# Side-chain changes in a minibinder against a DUF86 protein

The site on this bacterial DUF86 domain-containing protein posed a mixed chemical problem. Its largely helical surface placed hydrophobic side chains among acidic and basic ones, so a binder had to cover the nonpolar groups without burying charges unpaired. All structures and effects on binding described here came from computational prediction, not from experiment.

Target sequence: MYDTAVLIDRLTSALEALERIPRRFAGIESPDDFHAGNDGIDRMDAICMILIAVGEEFKQIDRKTGGNLLERYPNVEWQGVKGVRNVLAHGYFDVDVEELYSICKNDIPVLIETVKTMVKDLKDGTAP

Starting 64-residue binder: SIEEYEETAEILLQIFERQRRVFAERLEGDGGLSDDELEFYAEFFEEFFVNFGKALRRIEEERQ

Predicted structure:
Amino acid sequence: MYDTAVLIDRLTSALEALERIPRRFAGIESPDDFHAGNDGIDRMDAICMILIAVGEEFKQIDRKTGGNLLERYPNVEWQGVKGVRNVLAHGYFDVDVEELYSICKNDIPVLIETVKTMVKDLKDGTAP
Amino acid sequence: SIEEYEETAEILLQIFERQRRVFAERLEGDGGLSDDELEFYAEFFEEFFVNFGKALRRIEEERQ
Repeated sequence: MYDTAVLIDRLTSALEALERIPRRFAGIESPDDFHAGNDGIDRMDAICMILIAVGEEFKQIDRKTGGNLLERYPNVEWQGVKGVRNVLAHGYFDVDVEELYSICKNDIPVLIETVKTMVKDLKDGTAP
Repeated sequence: SIEEYEETAEILLQIFERQRRVFAERLEGDGGLSDDELEFYAEFFEEFFVNFGKALRRIEEERQ
């Protein structure tokens, strides 16, 4: 069985990374703003790096927990989280800004709250 | 899989290279970098090296 303290540490680190996304997304009002000068590009690249890293982390967490943790929080589409790299870009890095905008606006708030709940549940010993 | 970790490392390198160019352009600009810009790039490059390092370690672990 995967060590709960290690799991909490990994989820807390993922949460800290995810929480940087709203700060980077602030002021982006349309997908095209990610192409608007160096500031738009900075935000796009920072957010994409975070999403890719978090996706890989959740692949590891899912594998090491035997699929038993993530399935308990079905309000998140975990296959989308784990596969985010494929949604954003393939090979040469050319970001789908329509998808990136939708992820930042619609999906990230739910994911952040869900991961907060996961950490709390694990610390309380009440994880579903 | 090794292939997935290699793909992640490649994408991270492409993101890094674009940001290296943007950073260099801003260093050449009037007034240099603001404190907020310095903090952004410090955070960005630190995060890159952490995640790139993770990808490389995962590749090495899969080979053994």

The binder contacted the target through two helices. In the first, Ile11, Leu12 and Ile15 lay across target Met49, Arg85 and Phe93, while Arg18, Gln19 and Arg26 engaged target Asp42 and Asp45. In the second, Phe40 and Phe44 supplied aromatic packing, and Glu43 and Glu47 paired with target Arg20, Arg23 and Arg24.

Each design combined several changes to the binder and was compared with the working design, the best obtained up to that point.

## Glutamine 14 to glutamate and lysine 54 to arginine

This design was predicted to bind worse. Binder Gln14 had packed against target Tyr92 and Phe93 and hydrogen-bonded to the Phe93 backbone, whereas glutamate kept only the Phe93 packing. Binder Arg54, like the lysine, merely grazed target Glu57. The starting binder remained the working design.

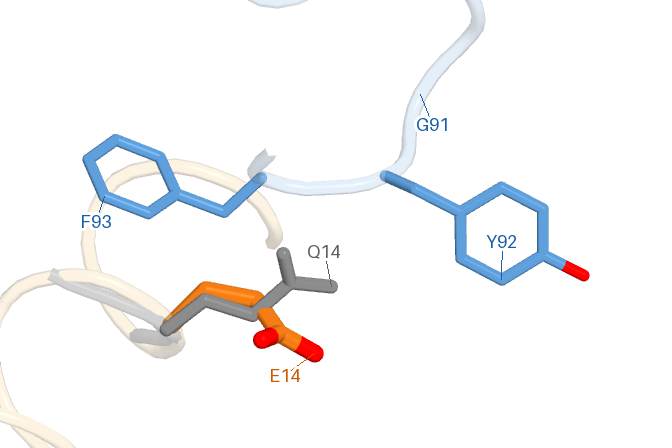
Binder glutamine 14 to glutamate near target Tyr92 and Phe93, with the old side chain gray, the new one orange and target residues blue. Dashes in these pictures mark polar contacts in a single prediction; the text counts only contacts that most of the models share.

## Glutamine 19 to lysine and asparagine 51 to valine

Predicted binding was far worse, and no reliable complex emerged. Binder Gln19 had hydrogen-bonded to target Asp42 and Asp45, and binder Asn51 had rested on target Ala53. Lysine matched the aspartates in charge but may have lacked the geometry of the amide. Neither change was kept.

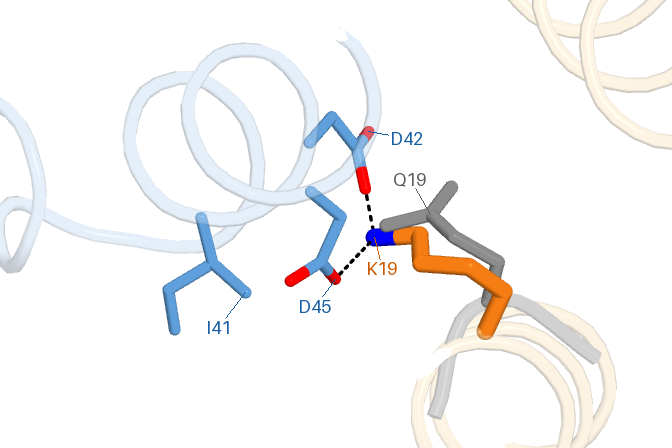
Binder glutamine 19 to lysine near target Asp42 and Asp45.

## Glutamate 7 to methionine, glutamine 19 to asparagine, tyrosine 41 to asparagine and glutamate 47 to methionine

The combination was predicted to bind far worse and was discarded. Its placement was uncertain, so only the old contacts offered clues. The methionines removed the binder's charged partners for target Arg85 and Arg20, while the asparagines shortened side chains that had hydrogen-bonded to target Asp42.

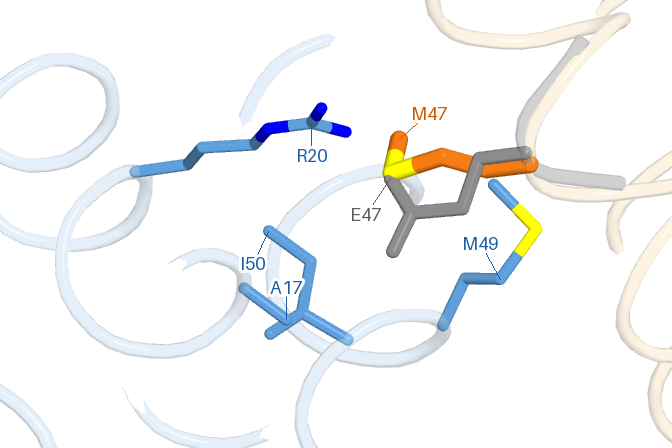
Binder glutamate 47 to methionine near target Arg20 and Met49.

## Isoleucine 15 to leucine and glutamate 25 to glutamine

Predicted binding was essentially unchanged, and the working design stood. Binder Leu15 preserved the packing on target Asp45, Met49 and Phe93 and added Cys48, suggesting that either aliphatic shape fitted. Binder position 25 lost only a marginal contact with target Asn38.

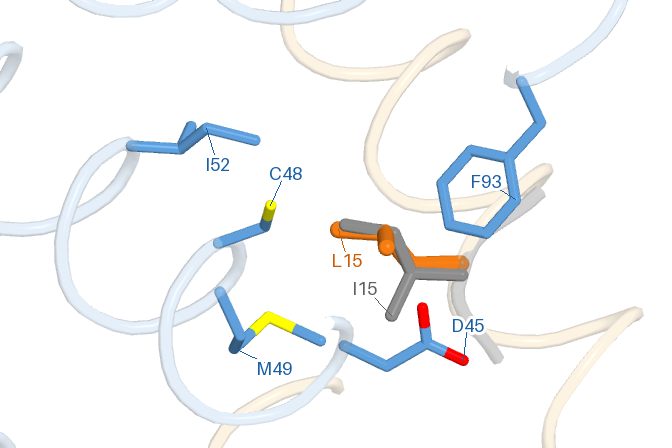
Binder isoleucine 15 to leucine near target Cys48, Met49 and Phe93.

## Arginine 18 to leucine, glutamate 25 to aspartate, glutamate 43 to alanine and phenylalanine 44 to methionine

These changes were predicted to bind far worse and were dropped. No dependable arrangement was obtained, but the binder had lost the charges that paired with target Asp45, Arg23 and Arg24, along with the ring covering target Ala46 and Met49. Any of these losses could have contributed.

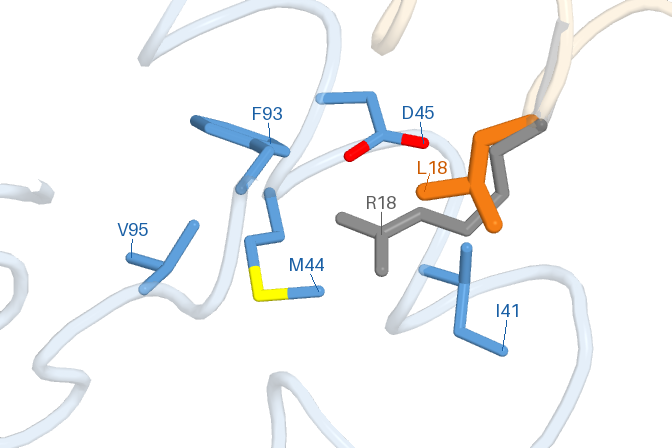
Binder arginine 18 to leucine, overlaid on the earlier design's pose, near target Ile41, Asp45 and Phe93.

## Glutamine 14 to glutamate, aspartate 30 to proline and lysine 54 to arginine

Worse binding was predicted, and the design was set aside. Binder Glu14 again lacked the backbone hydrogen bond, this time packing on target Tyr92. Binder Pro30 sat in a loop without lasting target contact, and binder Arg54 only brushed target Ala53.

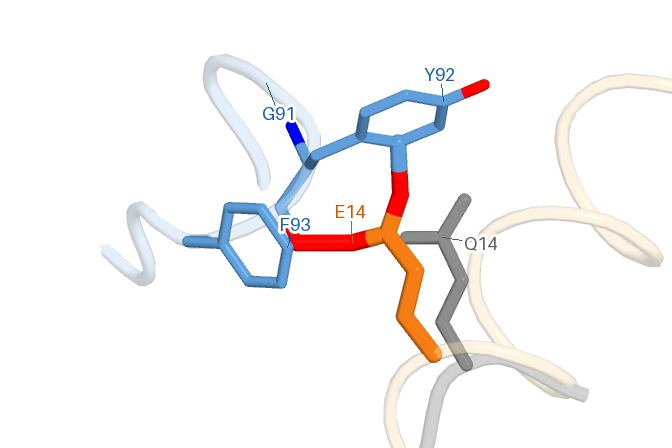
Binder glutamine 14 to glutamate beside target Tyr92 and Phe93.

## Threonine 8 to alanine and valine 22 to arginine

This pair was predicted to bind better and became the working design. Binder Val22 had packed on target Asn38, whereas arginine lay against target Ile41 and formed a salt bridge with Asp42. That pairing plausibly outweighed the loss of binder Thr8's hydrogen bonds to target Glu56 and Arg85. Alanine still packed on Glu56, and binder Ile11 gained contact with target Ile52.

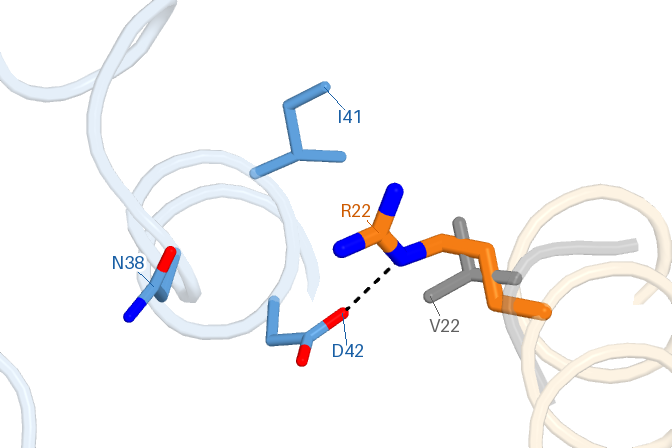
Binder valine 22 to arginine near target Asn38, Ile41 and Asp42.

## Leucine 38 to lysine and asparagine 51 to arginine

The prediction was for far worse binding, so neither change was retained. Binder Arg51 stayed on target Ala53 and added a hydrogen bond to the target Ser13 backbone, while binder position 38 remained off the interface. Binder Arg22 lost its packing on target Ile41, but the contacts did not explain so large a decline.

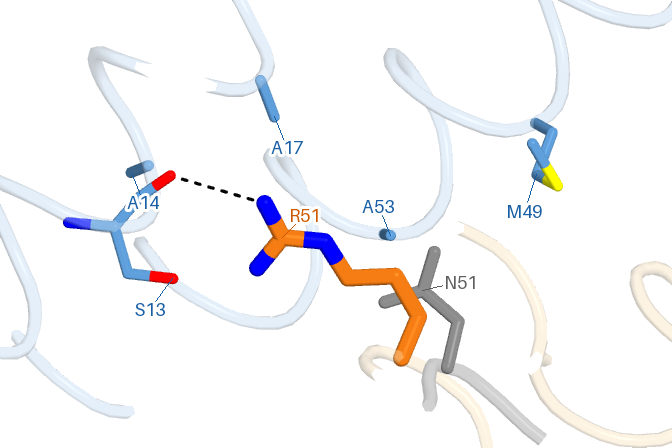
Binder asparagine 51 to arginine near target Ser13 and Ala53.

## Glutamate 17 to alanine and asparagine 51 to arginine

This design was predicted to bind worse and was not adopted. Binder position 17 made no stable target contact either way, and binder Arg51 simply packed on target Ala53, as asparagine had. Binder Glu4 moved close to target Glu56, a possible source of repulsion.

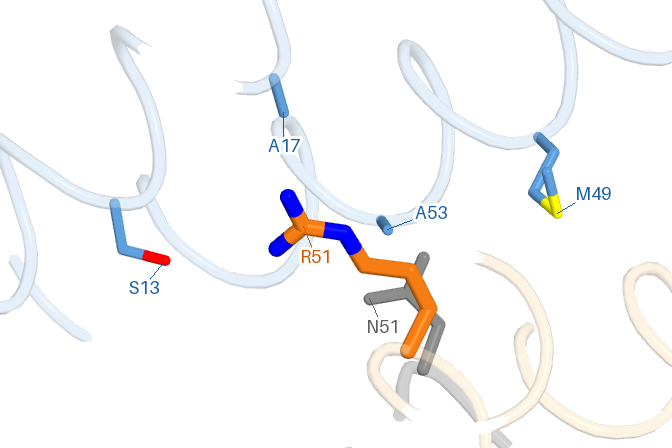
Binder asparagine 51 to arginine beside target Met49 and Ala53.

## Glutamate 7 to glutamine, arginine 18 to leucine, arginine 26 to lysine and glutamate 47 to aspartate

Far worse binding was predicted, and the changes were abandoned. Binder positions 7, 18 and 26 lost their salt bridges to target Arg85, Asp45 and Asp42, respectively. The shorter binder Asp47 still paired with target Arg20 but no longer covered Met49. A new salt bridge from binder Glu4 to target Lys59 evidently did not compensate.

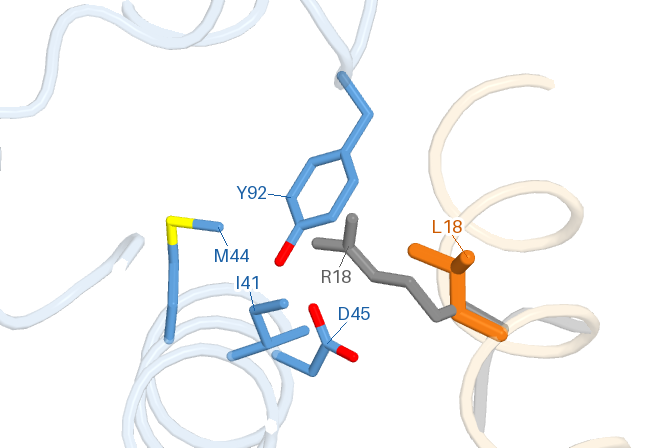
Binder arginine 18 to leucine near target Ile41, Asp45 and Tyr92.

## Leucine 12 to isoleucine, arginine 22 to lysine, phenylalanine 44 to tyrosine and arginine 58 to glutamine

The design was predicted to bind far worse, with no trustworthy complex, and was rejected. Binder Leu12 and Phe44 had both packed on target Met49, where altered branching or an added hydroxyl may have fitted poorly. The arginines paired with target Asp42 and Glu57 were also replaced, leaving the cause unresolved.

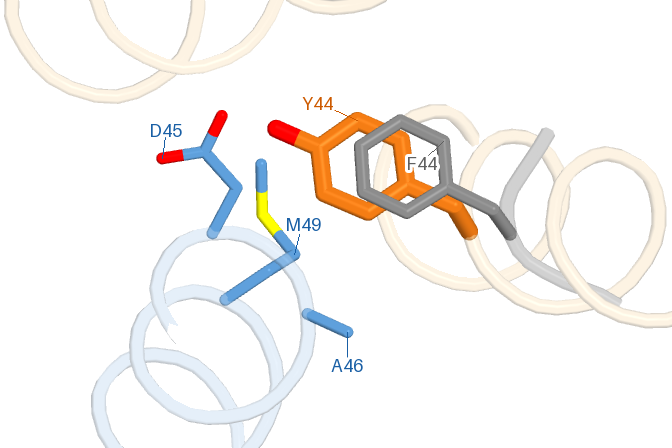
Binder phenylalanine 44 to tyrosine near target Asp45, Ala46 and Met49.

## Glycine 31 to glutamate, asparagine 51 to arginine and lysine 54 to arginine

Predicted binding was far worse, and the working design stayed in place. Both new binder arginines hydrogen-bonded to target Ser13 and paired with target Glu57, so the added contacts did not account for the outcome. Binder Arg22 lost contact with target Ile41, and replacing the binder's flexible Gly31 may have strained its loop.

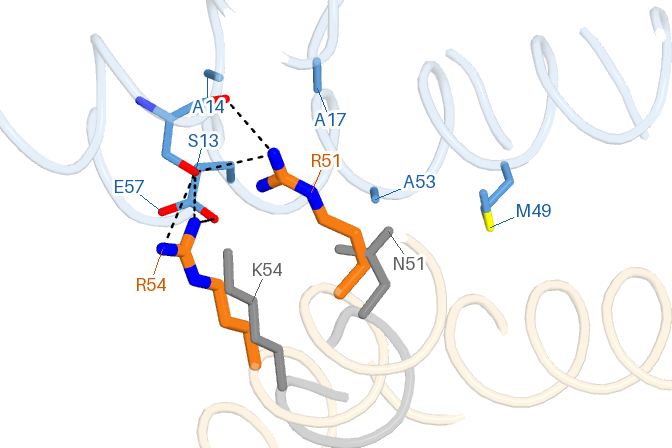
Binder asparagine 51 to arginine and lysine 54 to arginine near target Ser13, Ala53 and Glu57.

## Tyrosine 5 to glutamine, glutamine 14 to phenylalanine and arginine 22 to methionine

This set was predicted to bind worse and was not kept. Binder Met22 packed on target Asn38 and Ile41 but could not pair with Asp42, consistent with a role for the arginine's charge. Binder Gln5 lost the hydrogen bond to target Gln60, and binder Phe14 exchanged packing and a backbone hydrogen bond at target Tyr92 for packing on Phe93.

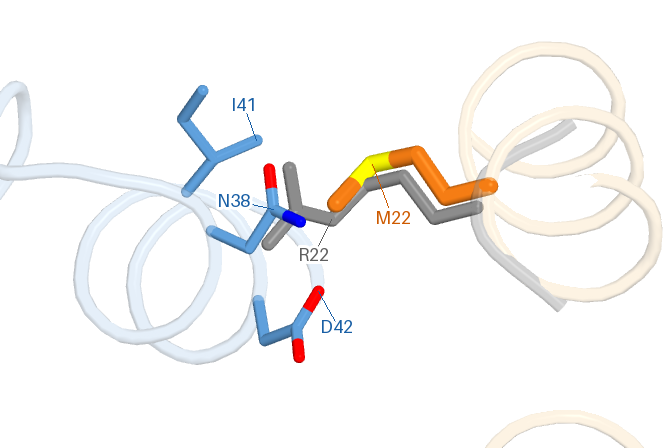
Binder arginine 22 to methionine near target Asn38, Ile41 and Asp42.

## Glutamate 4 to tryptophan, glutamate 7 to tryptophan and glutamine 19 to histidine

These changes were predicted to bind far worse and went no further. Both binder tryptophans packed on target Arg85, but the salt bridge from binder position 7 disappeared. Binder His19 hydrogen-bonded to target Asp45 and no longer to Asp42. Binder Arg58 also parted from target Glu57, suggesting that the bulkier residues had shifted the interface.

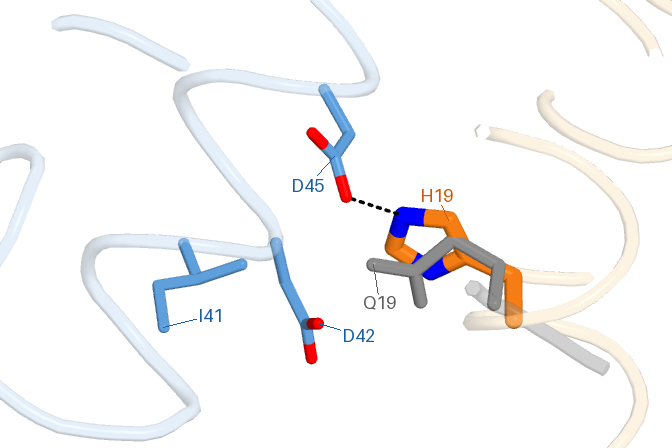
Binder glutamine 19 to histidine near target Asp42 and Asp45.

## Leucine 12 to alanine and glutamate 43 to aspartate

The pair was predicted to bind far worse and was discarded. Binder Ala12 still touched target Met49 but no longer reached Ile52, probably leaving the hydrophobic center underfilled. Binder Asp43 maintained the pairing with target Arg23 and Arg24, although binder Arg58 lost its salt bridge to target Glu57.

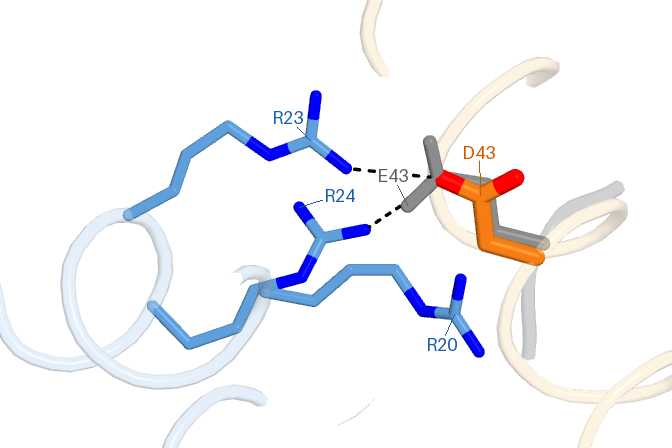
Binder glutamate 43 to aspartate near target Arg23 and Arg24.

## Alanine 8 to isoleucine, arginine 18 to tryptophan and phenylalanine 40 to leucine

Far worse binding was predicted, without a credible placement, and nothing was carried forward. Binder Trp18 could not reproduce arginine's salt bridge to target Asp45. Binder Ile8 may have crowded target Glu56, and binder Leu40 removed a ring that had lain across target Arg24, Asp42 and Ala46.

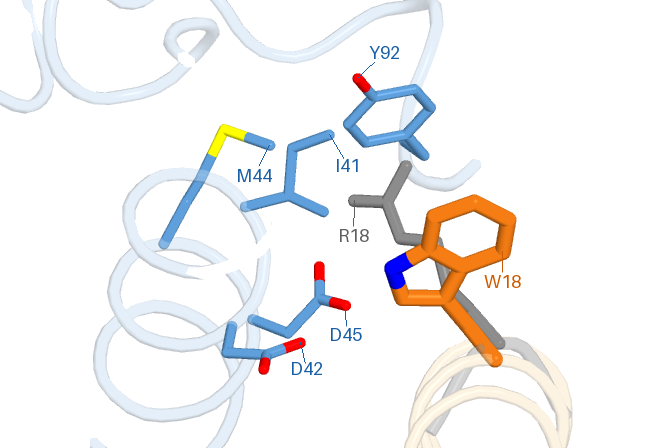
Binder arginine 18 to tryptophan near target Ile41, Asp45 and Tyr92.

## Tyrosine 5 to leucine, isoleucine 11 to leucine and glutamate 17 to alanine

Predicted binding was better, and this became the working design. Binder Leu11 kept the packing on target Ile52 and Arg85 but not Ala89, binder Leu5 lost the hydrogen bond to target Gln60, and binder Ala17 stayed clear of the target. The contacts did not explain the gain, although leucine and alanine generally favor helices and may have steadied the binder.

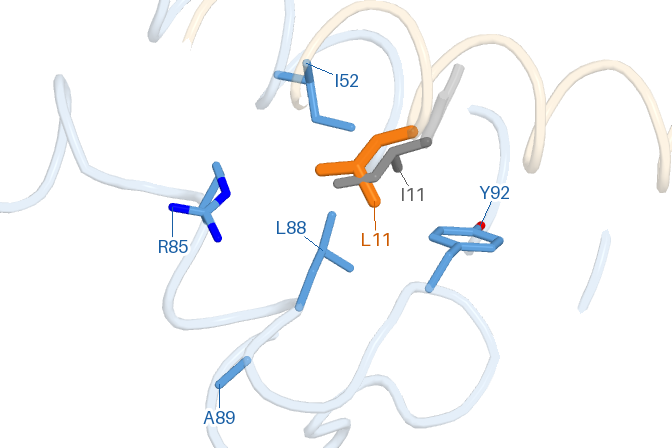
Binder isoleucine 11 to leucine near target Ile52, Arg85 and Ala89.

## Glutamate 4 to serine, glutamine 14 to glutamate, serine 34 to threonine and glutamate 37 to glutamine

The combination was predicted to bind better and replaced the working design. Binder Glu4 had only skimmed target Glu56 and Lys59, whereas serine hydrogen-bonded to Lys59 and Arg85, a plausible source of the gain. Binder Arg26 added a hydrogen bond to the target Asn38 backbone, while binder positions 34 and 37 remained off the interface. Binder position 14 shifted from target Tyr92 to Phe93. Its glutamate had earlier appeared in poorer designs, so its effect was unclear.

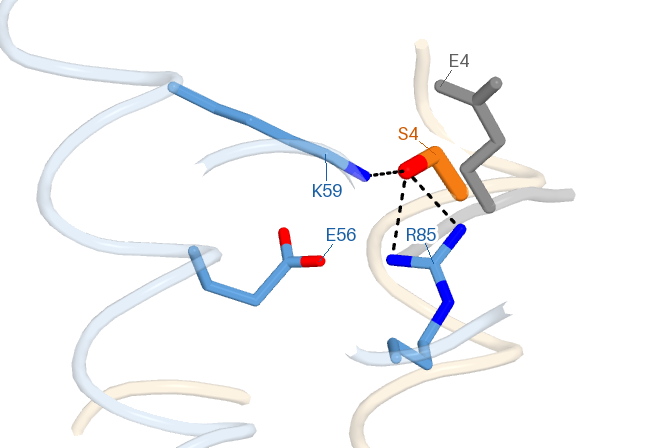
Binder glutamate 4 to serine near target Glu56, Lys59 and Arg85.

## Asparagine 51 to arginine and arginine 58 to aspartate

Predicted binding stayed about the same, and the working design was retained. Binder Asp58 traded the salt bridge with target Glu57 for one with target Arg10, but now placed a like charge beside Glu57. Binder Arg51 added hydrogen bonding to target Ser13. The gains and losses apparently balanced.

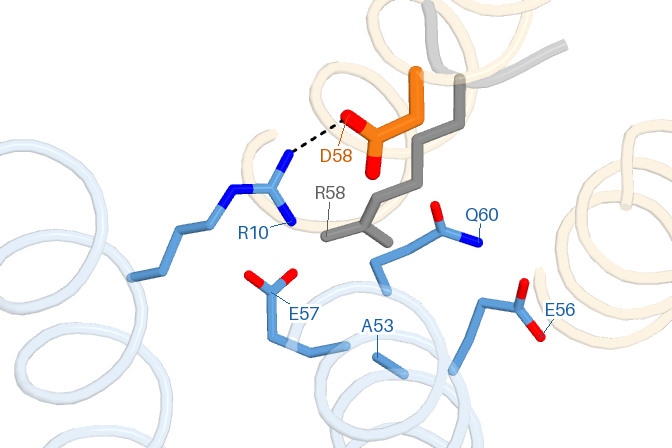
Binder arginine 58 to aspartate near target Arg10, Glu57 and Gln60.

## The resulting binder

The best design was predicted to bind far better than the starting binder, with a confidently modelled interface. Its new residues were Ser4, Leu5, Ala8, Leu11, Glu14, Ala17, Arg22, Thr34 and Gln37.

Final sequence: SIESLEEAAELLLEIFARQRRRFAERLEGDGGLTDDQLEFYAEFFEEFFVNFGKALRRIEEERQ

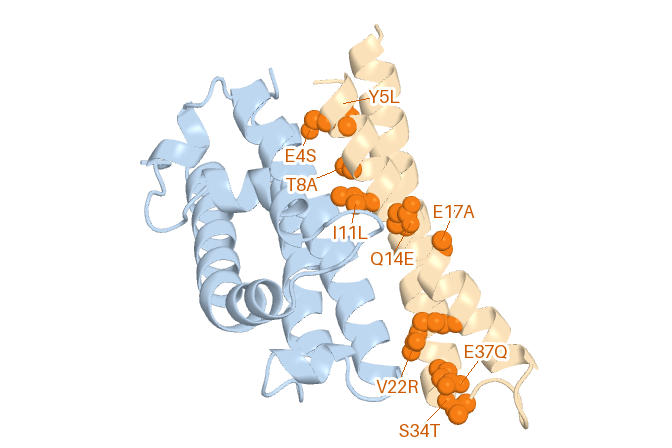
The final complex, with the target pale blue, the binder pale orange and side chains that differ from the start as orange spheres.

## What the predictions favored

Because changes came in groups, preferences at single positions remained inferences. The predictions favored a hydrophobic center, with leucine at binder positions 11 and 12, isoleucine or leucine at 15, and phenylalanine at 44, together covering target Met49, Ile52 and Phe93. Binder Phe40 extended the packing to target Arg24.

Around that center, they favored complementary polar groups. Binder Arg18, Gln19, Arg22 and Arg26 engaged target Asp42 and Asp45, while binder Glu7, Glu43 and Glu47 met target Arg85, Arg23 and Arg24, and Arg20, respectively. Small residues, serine at binder position 4 and alanine at 8, suited the region around target Glu56, Lys59 and Arg85.

The changes to avoid were those that accompanied worse predicted binding: replacing binder Gln19, removing the charges at binder positions 7, 18 or 22, shrinking binder Leu12, or adding bulk at binder positions 4 and 8. Arginine at binder positions 51 or 54 never featured in an improved design, even when it made new contacts.